The target is the C-terminal domain of mouse glutathione S-transferase A2.

Target sequence: DMKERALIDMYTEGILDLTEMIGQLVLCPPDQREAKTALAKDRTKNRYLPAFEKVLKSHGQDYLVGNRLTRVDVHLLELLLYVEELDASLLTPFPLLKAFKSRISSLPNVKKFLHPGSQRKPPL

Starting nanobody, numbered sequentially rather than by an antibody scheme: QLQLVESGGGLVQAGGSMRLSCAASGSLEYYLVGWHRQAPGKQRELVAAIGFIRTNYDDSVKGRFTISRDNTKNTVYLQMNSLKVEDTAVYYCAREDFDDGEQTYWGQGTQVTVSS

Here is the predicted structure of the unmutated complex.
Amino acid sequence: DMKERALIDMYTEGILDLTEMIGQLVLCPPDQREAKTALAKDRTKNRYLPAFEKVLKSHGQDYLVGNRLTRVDVHLLELLLYVEELDASLLTPFPLLKAFKSRISSLPNVKKFLHPGSQRKPPL
Amino acid sequence: QLQLVESGGGLVQAGGSMRLSCAASGSLEYYLVGWHRQAPGKQRELVAAIGFIRTNYDDSVKGRFTISRDNTKNTVYLQMNSLKVEDTAVYYCAREDFDDGEQTYWGQGTQVTVSS
């Protein structure tokens, strides 16, 4: 479905944007890191997570697109794990995303790859 | 239909290094891709996986094996260092394709033999 593909692409770009913002924190000069981390947390809390929470709320379904598992659900799970490592309190206001994280991470093939102890890009 | 072809296997002495390649006929970007191995008489086991952000390794290979991806070549690699005799197995590449009903695409495998 072309509409579903477009949504998958759009959500993937949003996920990539935040992933890159968080991932670059380890590269920033130490004297800038606190300010950049605060900005990343602000954008996470006030821009990106509300947008994905709204998507889930808008249709009430278990997945982002098409009421079925697609790769973008796994990408969002990876992002949510990364956000949790940055600051677990960021997820507190988003019950649908917390439920989503638990649901997707429990899938057999995903569970093997993305259990809580899995490695990520270099540490924050 | 996605095709995966592993290469780079062969004979290597213990302590040595080897890099496996998994070339795909389509994109591996934004998919979960794993390297599995099957030693004689054993079940196939996942040894390394790469997702969008995260990598994961079996404890037996952690610190010695590194999975990586080159999206311009549609290829996933497994760098294997400090090889041990117990790493001897047929190594398989797999892509988990959630977009098409949770299908797993497998390659044909490449033999890795580590001699003492």

Nothing here has been measured in the laboratory: every structure and every effect on binding is a computed prediction.

## Step 1: T55F

Thr55, in the binder's CDR2 loop, makes a backbone-to-backbone hydrogen bond with target Gln119. Against the target, the T55F form is predicted to perform on a par with the starting design. Phe55 keeps that bond and lies along target Gln119, Arg120, Lys121 and Pro122. The added contact brings no clear gain, which suggests that this position works mainly through its backbone. The starting design remains the current lead.

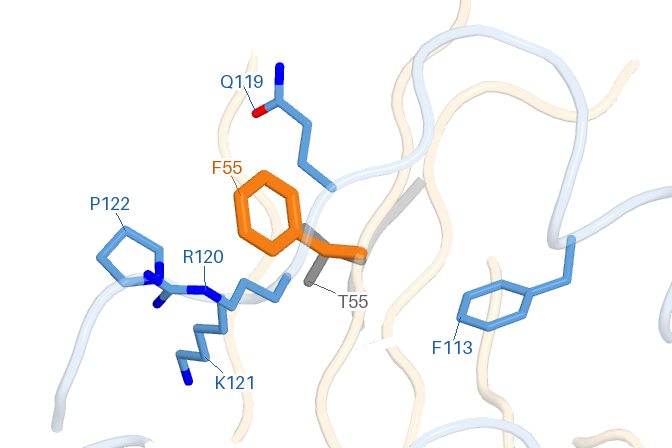
T55F beside target Gln119 to Pro122, with the old side chain gray, the new one orange and target residues blue. Each close-up shows one of several predicted models, with close polar atoms joined by dashes; some don't hold up in repeat predictions, and the text doesn't count them.

## Step 2: G51Y

Gly51 in CDR2 only grazes target Glu78. Assuming the binder acquires G51Y, the complex is expected to be far less stable. The variant cannot be placed reliably on the target, so there are no new contacts to read. A plausible explanation is that an aromatic ring does not fit where there was no side chain. Gly51 stays.

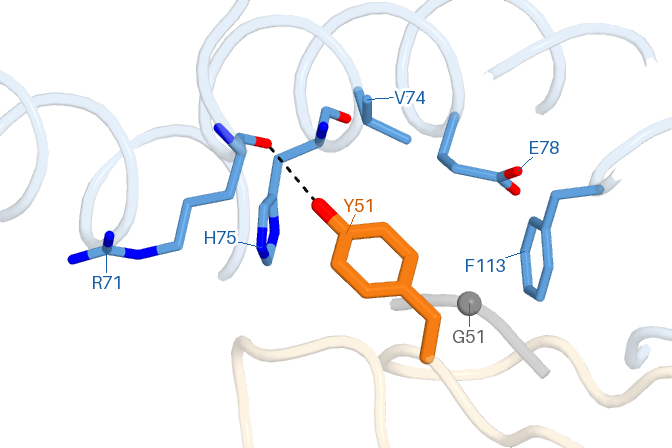
G51Y with target Arg71, Val74, His75, Glu78 and Phe113.

## Step 3: F98G

Phe98 in CDR3 rests against target Leu69, Thr70, Val74 and Val110, a largely nonpolar patch. The bottom line on F98G is that predicted binding is about unchanged. Gly98 hardly reaches Leu69, and the binder shifts. Its framework residue Leu46 gains contact with target Lys112 and Pro116, while CDR2 loses hydrogen bonds to the target backbone at Ser118 and Gln119. The new arrangement may compensate for the missing ring. The substitution is not kept.

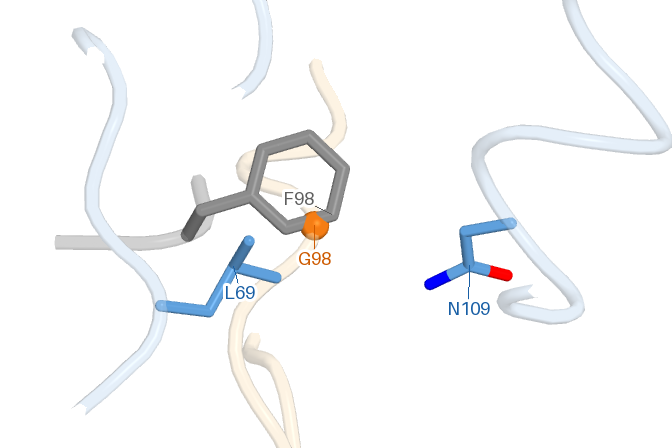
F98G near target Leu69 and Asn109, with the old binder overlaid on the new pose.

## Step 4: R54S

Arg54 in CDR2 forms a salt bridge with target Glu85, hydrogen-bonds to Ser118 and touches Leu81, Leu114 and Arg120. Its backbone bonds to target Glu78. R54S in the binder greatly strengthens predicted binding.

Ser54 gives up the arginine's long-reaching contacts, keeps the backbone bond and adds a side-chain hydrogen bond to Glu78. A short hydroxyl group probably suits this carboxylate well, and it also spares the interface a bulky positive side chain beside target Arg120. A long list of contacts, then, need not mean a good fit. This variant becomes the current lead.

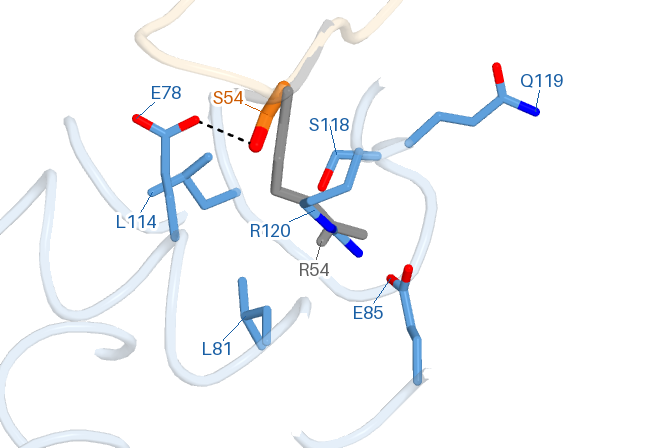
R54S among target Glu78, Leu81, Glu85, Leu114, Ser118 and Arg120.

## Step 5: G51R

Binder Gly51 lies just within reach of the acidic target Glu78, and this substitution puts a positive charge there. With G51R, the binder ends up binding far worse in the prediction. Arg51 does form a salt bridge with Glu78, but it also approaches the like charge of target Arg120. Binder Ile53 and Thr55 lose their hold on target Lys121, and binder Asn56 loses its hydrogen bond to target His115. Since uncharged tyrosine also does badly here, crowding is the likelier common cause. The current lead is unchanged.

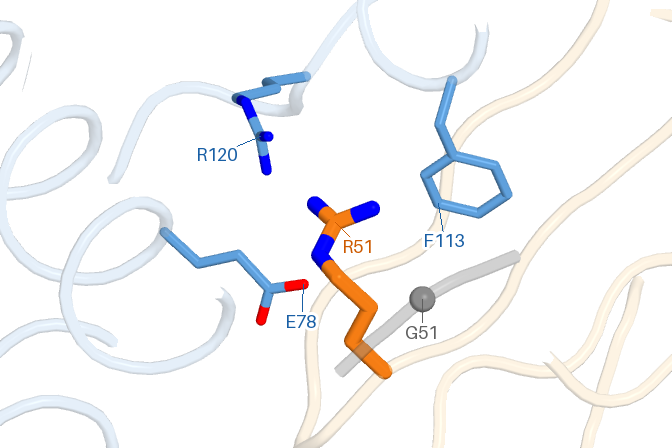
G51R with target Glu78, Phe113 and Arg120.

## Step 6: S54E and T55Q

Binder Ser54 holds target Glu78 through both backbone and side chain, while its neighbor Thr55 bonds to the backbone of target Gln119 and touches Lys121. Against the target, the form with S54E and T55Q is predicted to perform far worse than the current lead.

Glu54 gains a salt bridge with target Arg120, but the serine's hydroxyl bond is gone and an acid now sits against Glu78. Gln55 keeps its backbone bond and loses Lys121, as does binder Ile53. Repulsion between the acids may contribute, although the two substitutions cannot be judged separately. Neither is kept.

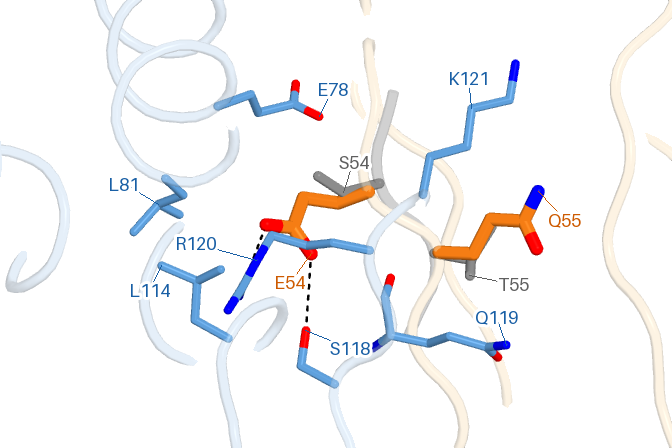
S54E and T55Q with target Glu78, Leu114, Gln119, Arg120 and Lys121.

## Step 7: F52L and F98Q

Phe52 in CDR2 leans on target Leu16 and His75, and its backbone bonds to Glu78. Binder Phe98 covers target Leu69, Val74, Asn109 and Val110. If the binder acquires both F52L and F98Q, the modelled complex is far less stable. No dependable binding arrangement emerges. Two aromatic rings disappear at once, and this step alone cannot say which loss matters. The pair is set aside.

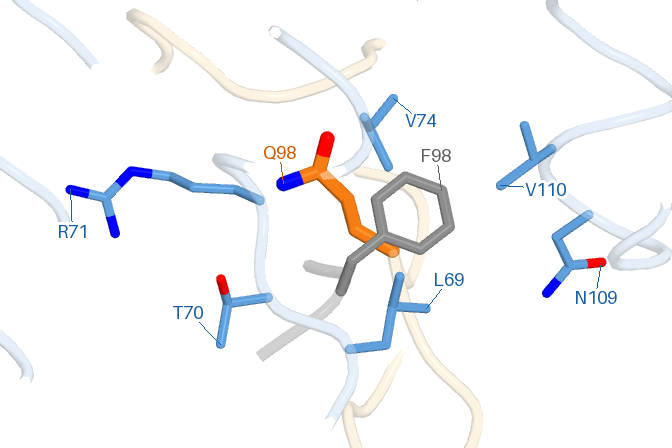
F98Q near target Leu69, Val74, Asn109 and Val110, with the variant overlaid on the earlier design's pose.

## Step 8: N56S

Asn56 in CDR2 hydrogen-bonds to target His115 and sits against it and Ser118. For N56S, the bottom line is essentially unaffected binding in the model. Ser56 touches the same residues but bonds to the backbone of target Phe113 instead. One small polar side chain apparently stands in for another. The current lead keeps Asn56.

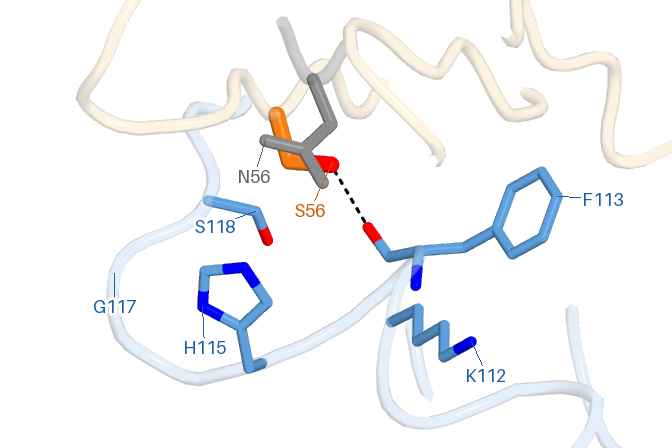
N56S beside target Lys112, Phe113, His115 and Ser118.

## Step 9: D99I

Asp99 in CDR3 forms a salt bridge with target Arg71 and a hydrogen bond to its backbone. Placing D99I in the binder weakens computed binding. Ile99 can make neither interaction and only brushes target Leu69 and Thr70. The likely cost is a lost charge pair with little nonpolar contact in return. Asp99 is retained.

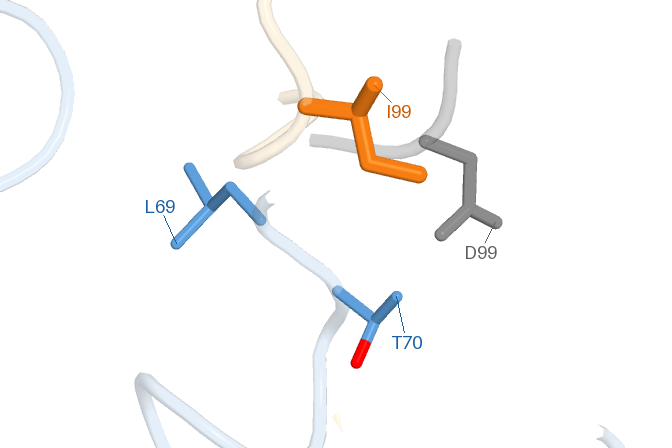
D99I near target Leu69 and Thr70, with the old binder superimposed on the new pose.

## Step 10: N56L and D99N

Binder Asn56 hydrogen-bonds to target His115, and binder Asp99 pairs with target Arg71. As for N56L with D99N, the binder is predicted to end up binding far worse. Its position on the target is too uncertain to interpret. Leucine cannot hydrogen-bond through its side chain and asparagine cannot form a salt bridge, so either change, or both, could be responsible. Neither goes forward.

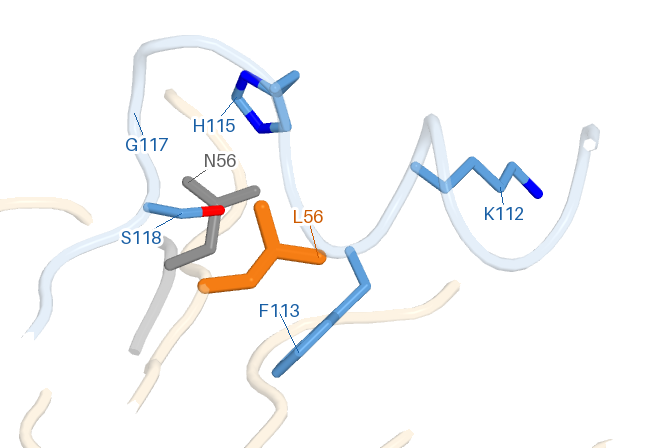
N56L with target Lys112, Phe113, His115 and Ser118.

## Step 11: G51K and T55L

In CDR2, Gly51 lightly touches target Glu78, and Thr55 meets target Gln119 and Lys121. The form carrying G51K and T55L performs far worse against the target than the current lead, according to the prediction. There is no trustworthy complex to inspect. The earlier tyrosine and arginine results cast suspicion on Lys51, but a contribution from Leu55 cannot be excluded. Both are dropped.

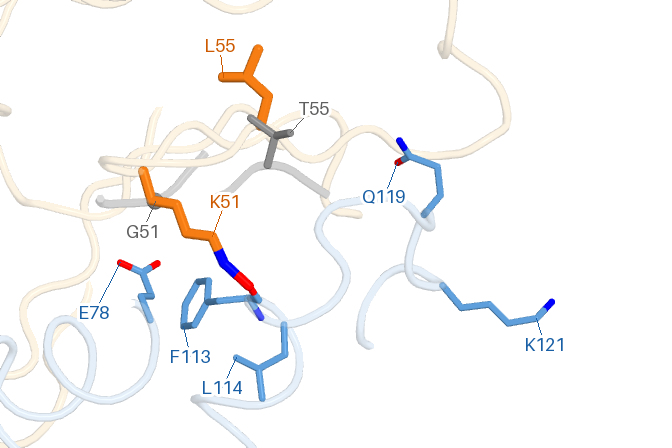
G51K and T55L with target Glu78, Phe113, Gln119 and Lys121.

## Step 12: F52L

The ring of binder Phe52 contacts target Leu16 and His75, while its backbone bonds to Glu78. Assuming the binder acquires F52L alone, the complex is predicted to be more stable. Leu52 preserves all of these contacts, and binder Tyr30 now reaches target Thr12. Leucine may fit this helical surface more comfortably while remaining long and nonpolar enough to meet Leu16.

This result also points to F98Q as the damaging substitution in step 7, at least alongside Leu52. F52L joins R54S in the current lead.

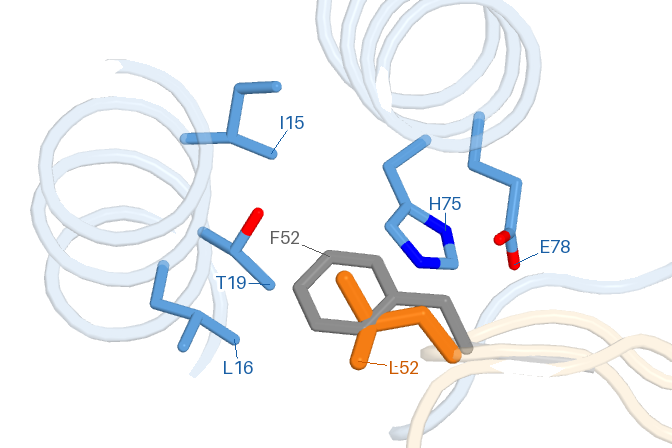
F52L among target Ile15, Leu16, Thr19, His75 and Glu78.

## Step 13: L52T

Binder Leu52 presents a nonpolar side chain to target Leu16 and His75, and threonine is shorter and polar. The bottom line on L52T is poorer predicted binding. Thr52 makes side-chain hydrogen bonds to target His75 and Glu78 but no longer touches Leu16, and binder Tyr30 loses target Thr12. The new bonds probably fail to repay the lost nonpolar contact, since polar groups must shed water to form them. Leu52 stays.

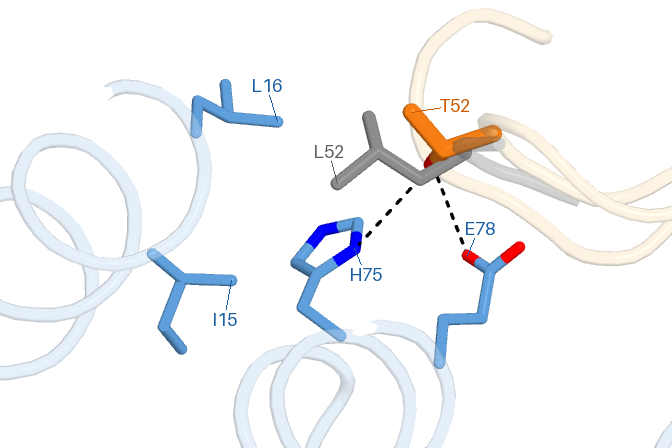
L52T with target Ile15, Leu16, His75 and Glu78.

## Step 14: L52V and S54G

Binder Leu52 spans target Leu16 and His75, and binder Ser54 hydrogen-bonds to target Glu78. Together, L52V and S54G sharply weaken modelled binding. Val52 keeps His75 but falls short of Leu16, while Gly54 loses even the backbone bond to Glu78. Binder Ile53 also loses its backbone bond to target Lys121. Trimming both side chains seems to loosen CDR2, though the share due to each is unknown. The current lead stands.

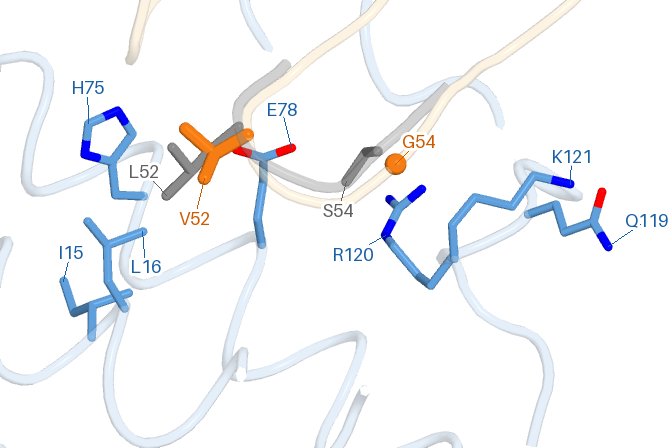
L52V and S54G with target Leu16, His75, Glu78, Arg120 and Lys121.

## Step 15: F98N

Binder Phe98 now lies over target Leu69, Thr70, Val74, Asn109 and Val110. As for F98N, the binder is expected to bind far worse. It adopts a different pose, in which Asn98 hydrogen-bonds to target Ser58, away from the original patch. Because glycine is tolerated in step 3, loss of the ring is not a sufficient explanation. More likely, a polar amide, whether asparagine or glutamine, is costly against this nonpolar surface. Phe98 is retained.

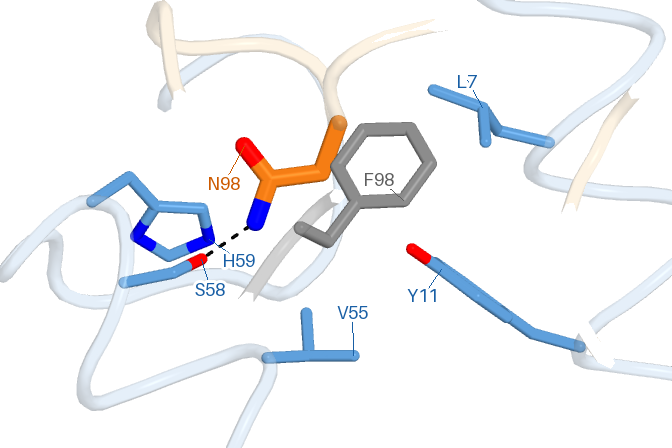
F98N near target Tyr11, Val55, Ser58 and His59, with the old binder overlaid on the new pose.

## Step 16: E29R and Y30T

In CDR1, Glu29 has no lasting contact with the target, while Tyr30 touches target Thr12 and bonds through its backbone to His75. Against the target, the form with E29R and Y30T is predicted to perform better than the current lead.

Arg29 forms a salt bridge with target Glu13. Thr30 keeps the tyrosine's contacts and adds a backbone hydrogen bond to target Arg71. In CDR3, Phe98 gains contact with target Arg71, and Asp99 with target Arg68. The charge reversal plausibly suits Glu13, and the smaller threonine may let the loop settle closer, but neither can be credited alone. Both are carried forward.

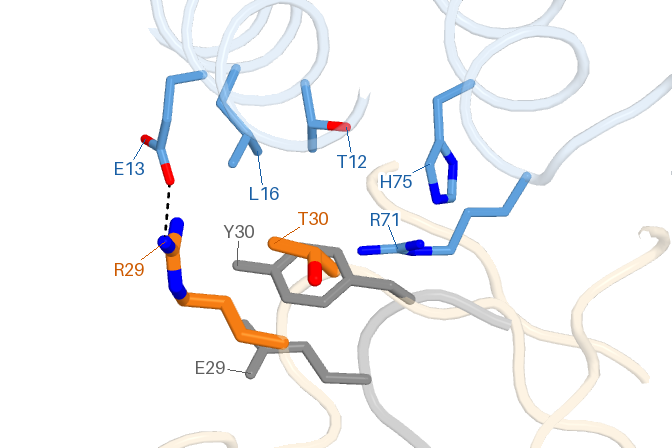
E29R and Y30T with target Thr12, Glu13, Arg71 and His75.

## Step 17: Y31Q

Tyr31 in CDR1 lies against target Arg71. Should the binder acquire Y31Q, the computed complex is less stable. Gln31 makes only glancing contact with Arg71, and binder Asp99 loses target Thr70, although binder Leu32 picks up target Arg71 and His75. A broad aromatic ring probably supports the arginine better than a flexible amide side chain does. Tyr31 stays.

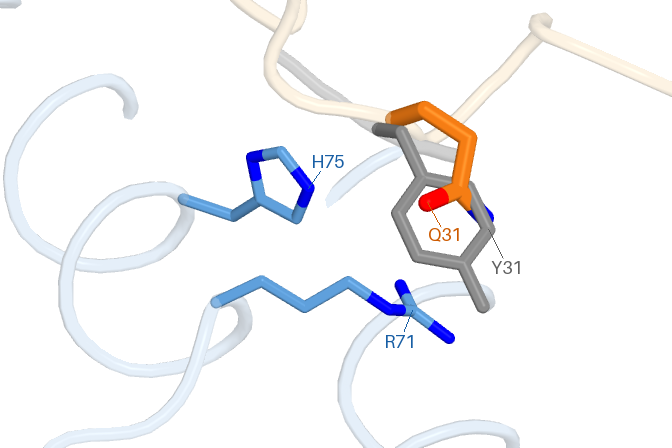
Y31Q beside target Arg71 and His75.

## Step 18: I53V

Ile53 in CDR2 nestles among target Thr19, Glu78, Tyr82 and Arg120, with backbone hydrogen bonds to Glu78 and Lys121. On I53V, the bottom line is about the same predicted binding. Val53 reproduces every one of these contacts, so isoleucine's extra carbon appears to add little. The current lead keeps Ile53.

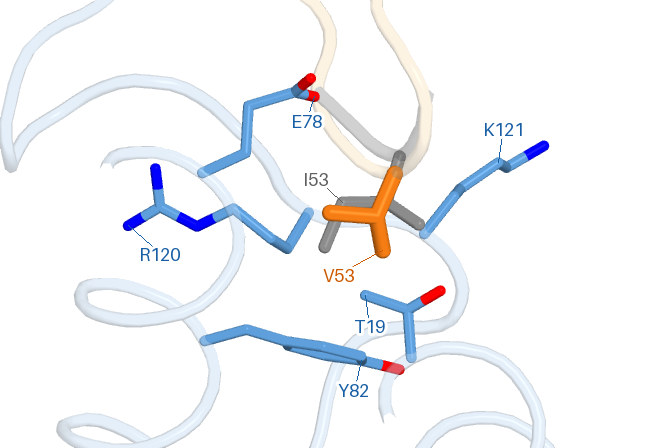
I53V among target Thr19, Glu78, Tyr82, Arg120 and Lys121.

## What the target wants from a binder

The best design overall is the one from step 16, carrying E29R, Y30T, F52L and R54S. It is predicted to bind far better than the starting nanobody, and its interface is modelled with confidence.

Final sequence: QLQLVESGGGLVQAGGSMRLSCAASGSLRTYLVGWHRQAPGKQRELVAAIGLISTNYDDSVKGRFTISRDNTKNTVYLQMNSLKVEDTAVYYCAREDFDDGEQTYWGQGTQVTVSS

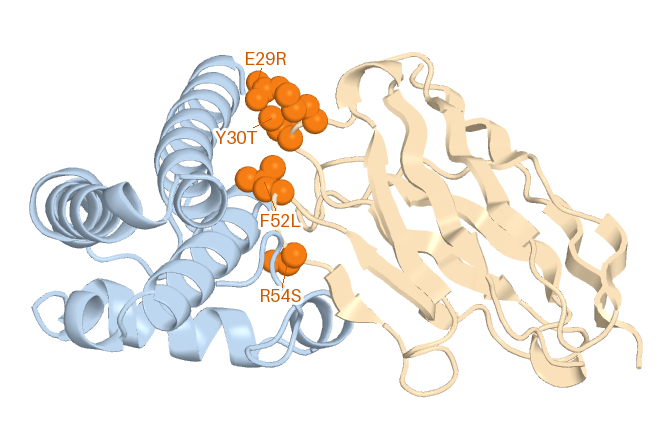
The whole final complex, with the target pale blue, the binder pale orange and the side chains that differ from the start as orange spheres.

The predictions favor a CDR2 that fits closely around target Glu78, with the backbones of binder residues 52 to 54 bonding to it. They prefer glycine at 51, leucine at 52 to reach target Leu16, isoleucine or valine at 53, and serine at 54 to offer Glu78 a hydroxyl. Position 55 pairs with the target backbone and accepts threonine or phenylalanine, while 56 accepts the small polar asparagine or serine.

In CDR1, the predictions favor Arg29 and Thr30 as a pair, facing target Glu13 and Thr12, and an aromatic Tyr31 against target Arg71. In CDR3, Phe98 suits the target's Leu69, Val74 and Val110 patch, although glycine is tolerated with a shifted pose. An acid is preferred at binder position 99, where it pairs with target Arg71 in earlier designs and Arg68 in the final one. Binder Leu32, Leu46, Ala49 and Glu96 surround target Phe113, but their preferences are untested.

The predictions argue against large side chains at binder position 51, threonine at 52, arginine at 54, amides at 31 or 98, and a nonpolar replacement for Asp99. Glutamate or glycine at 54 and valine at 52 are also suspect, though each appears only in a double substitution. On this surface, a new salt bridge or hydrogen bond seems to help predicted binding only when the side chain that makes it also fits its surroundings.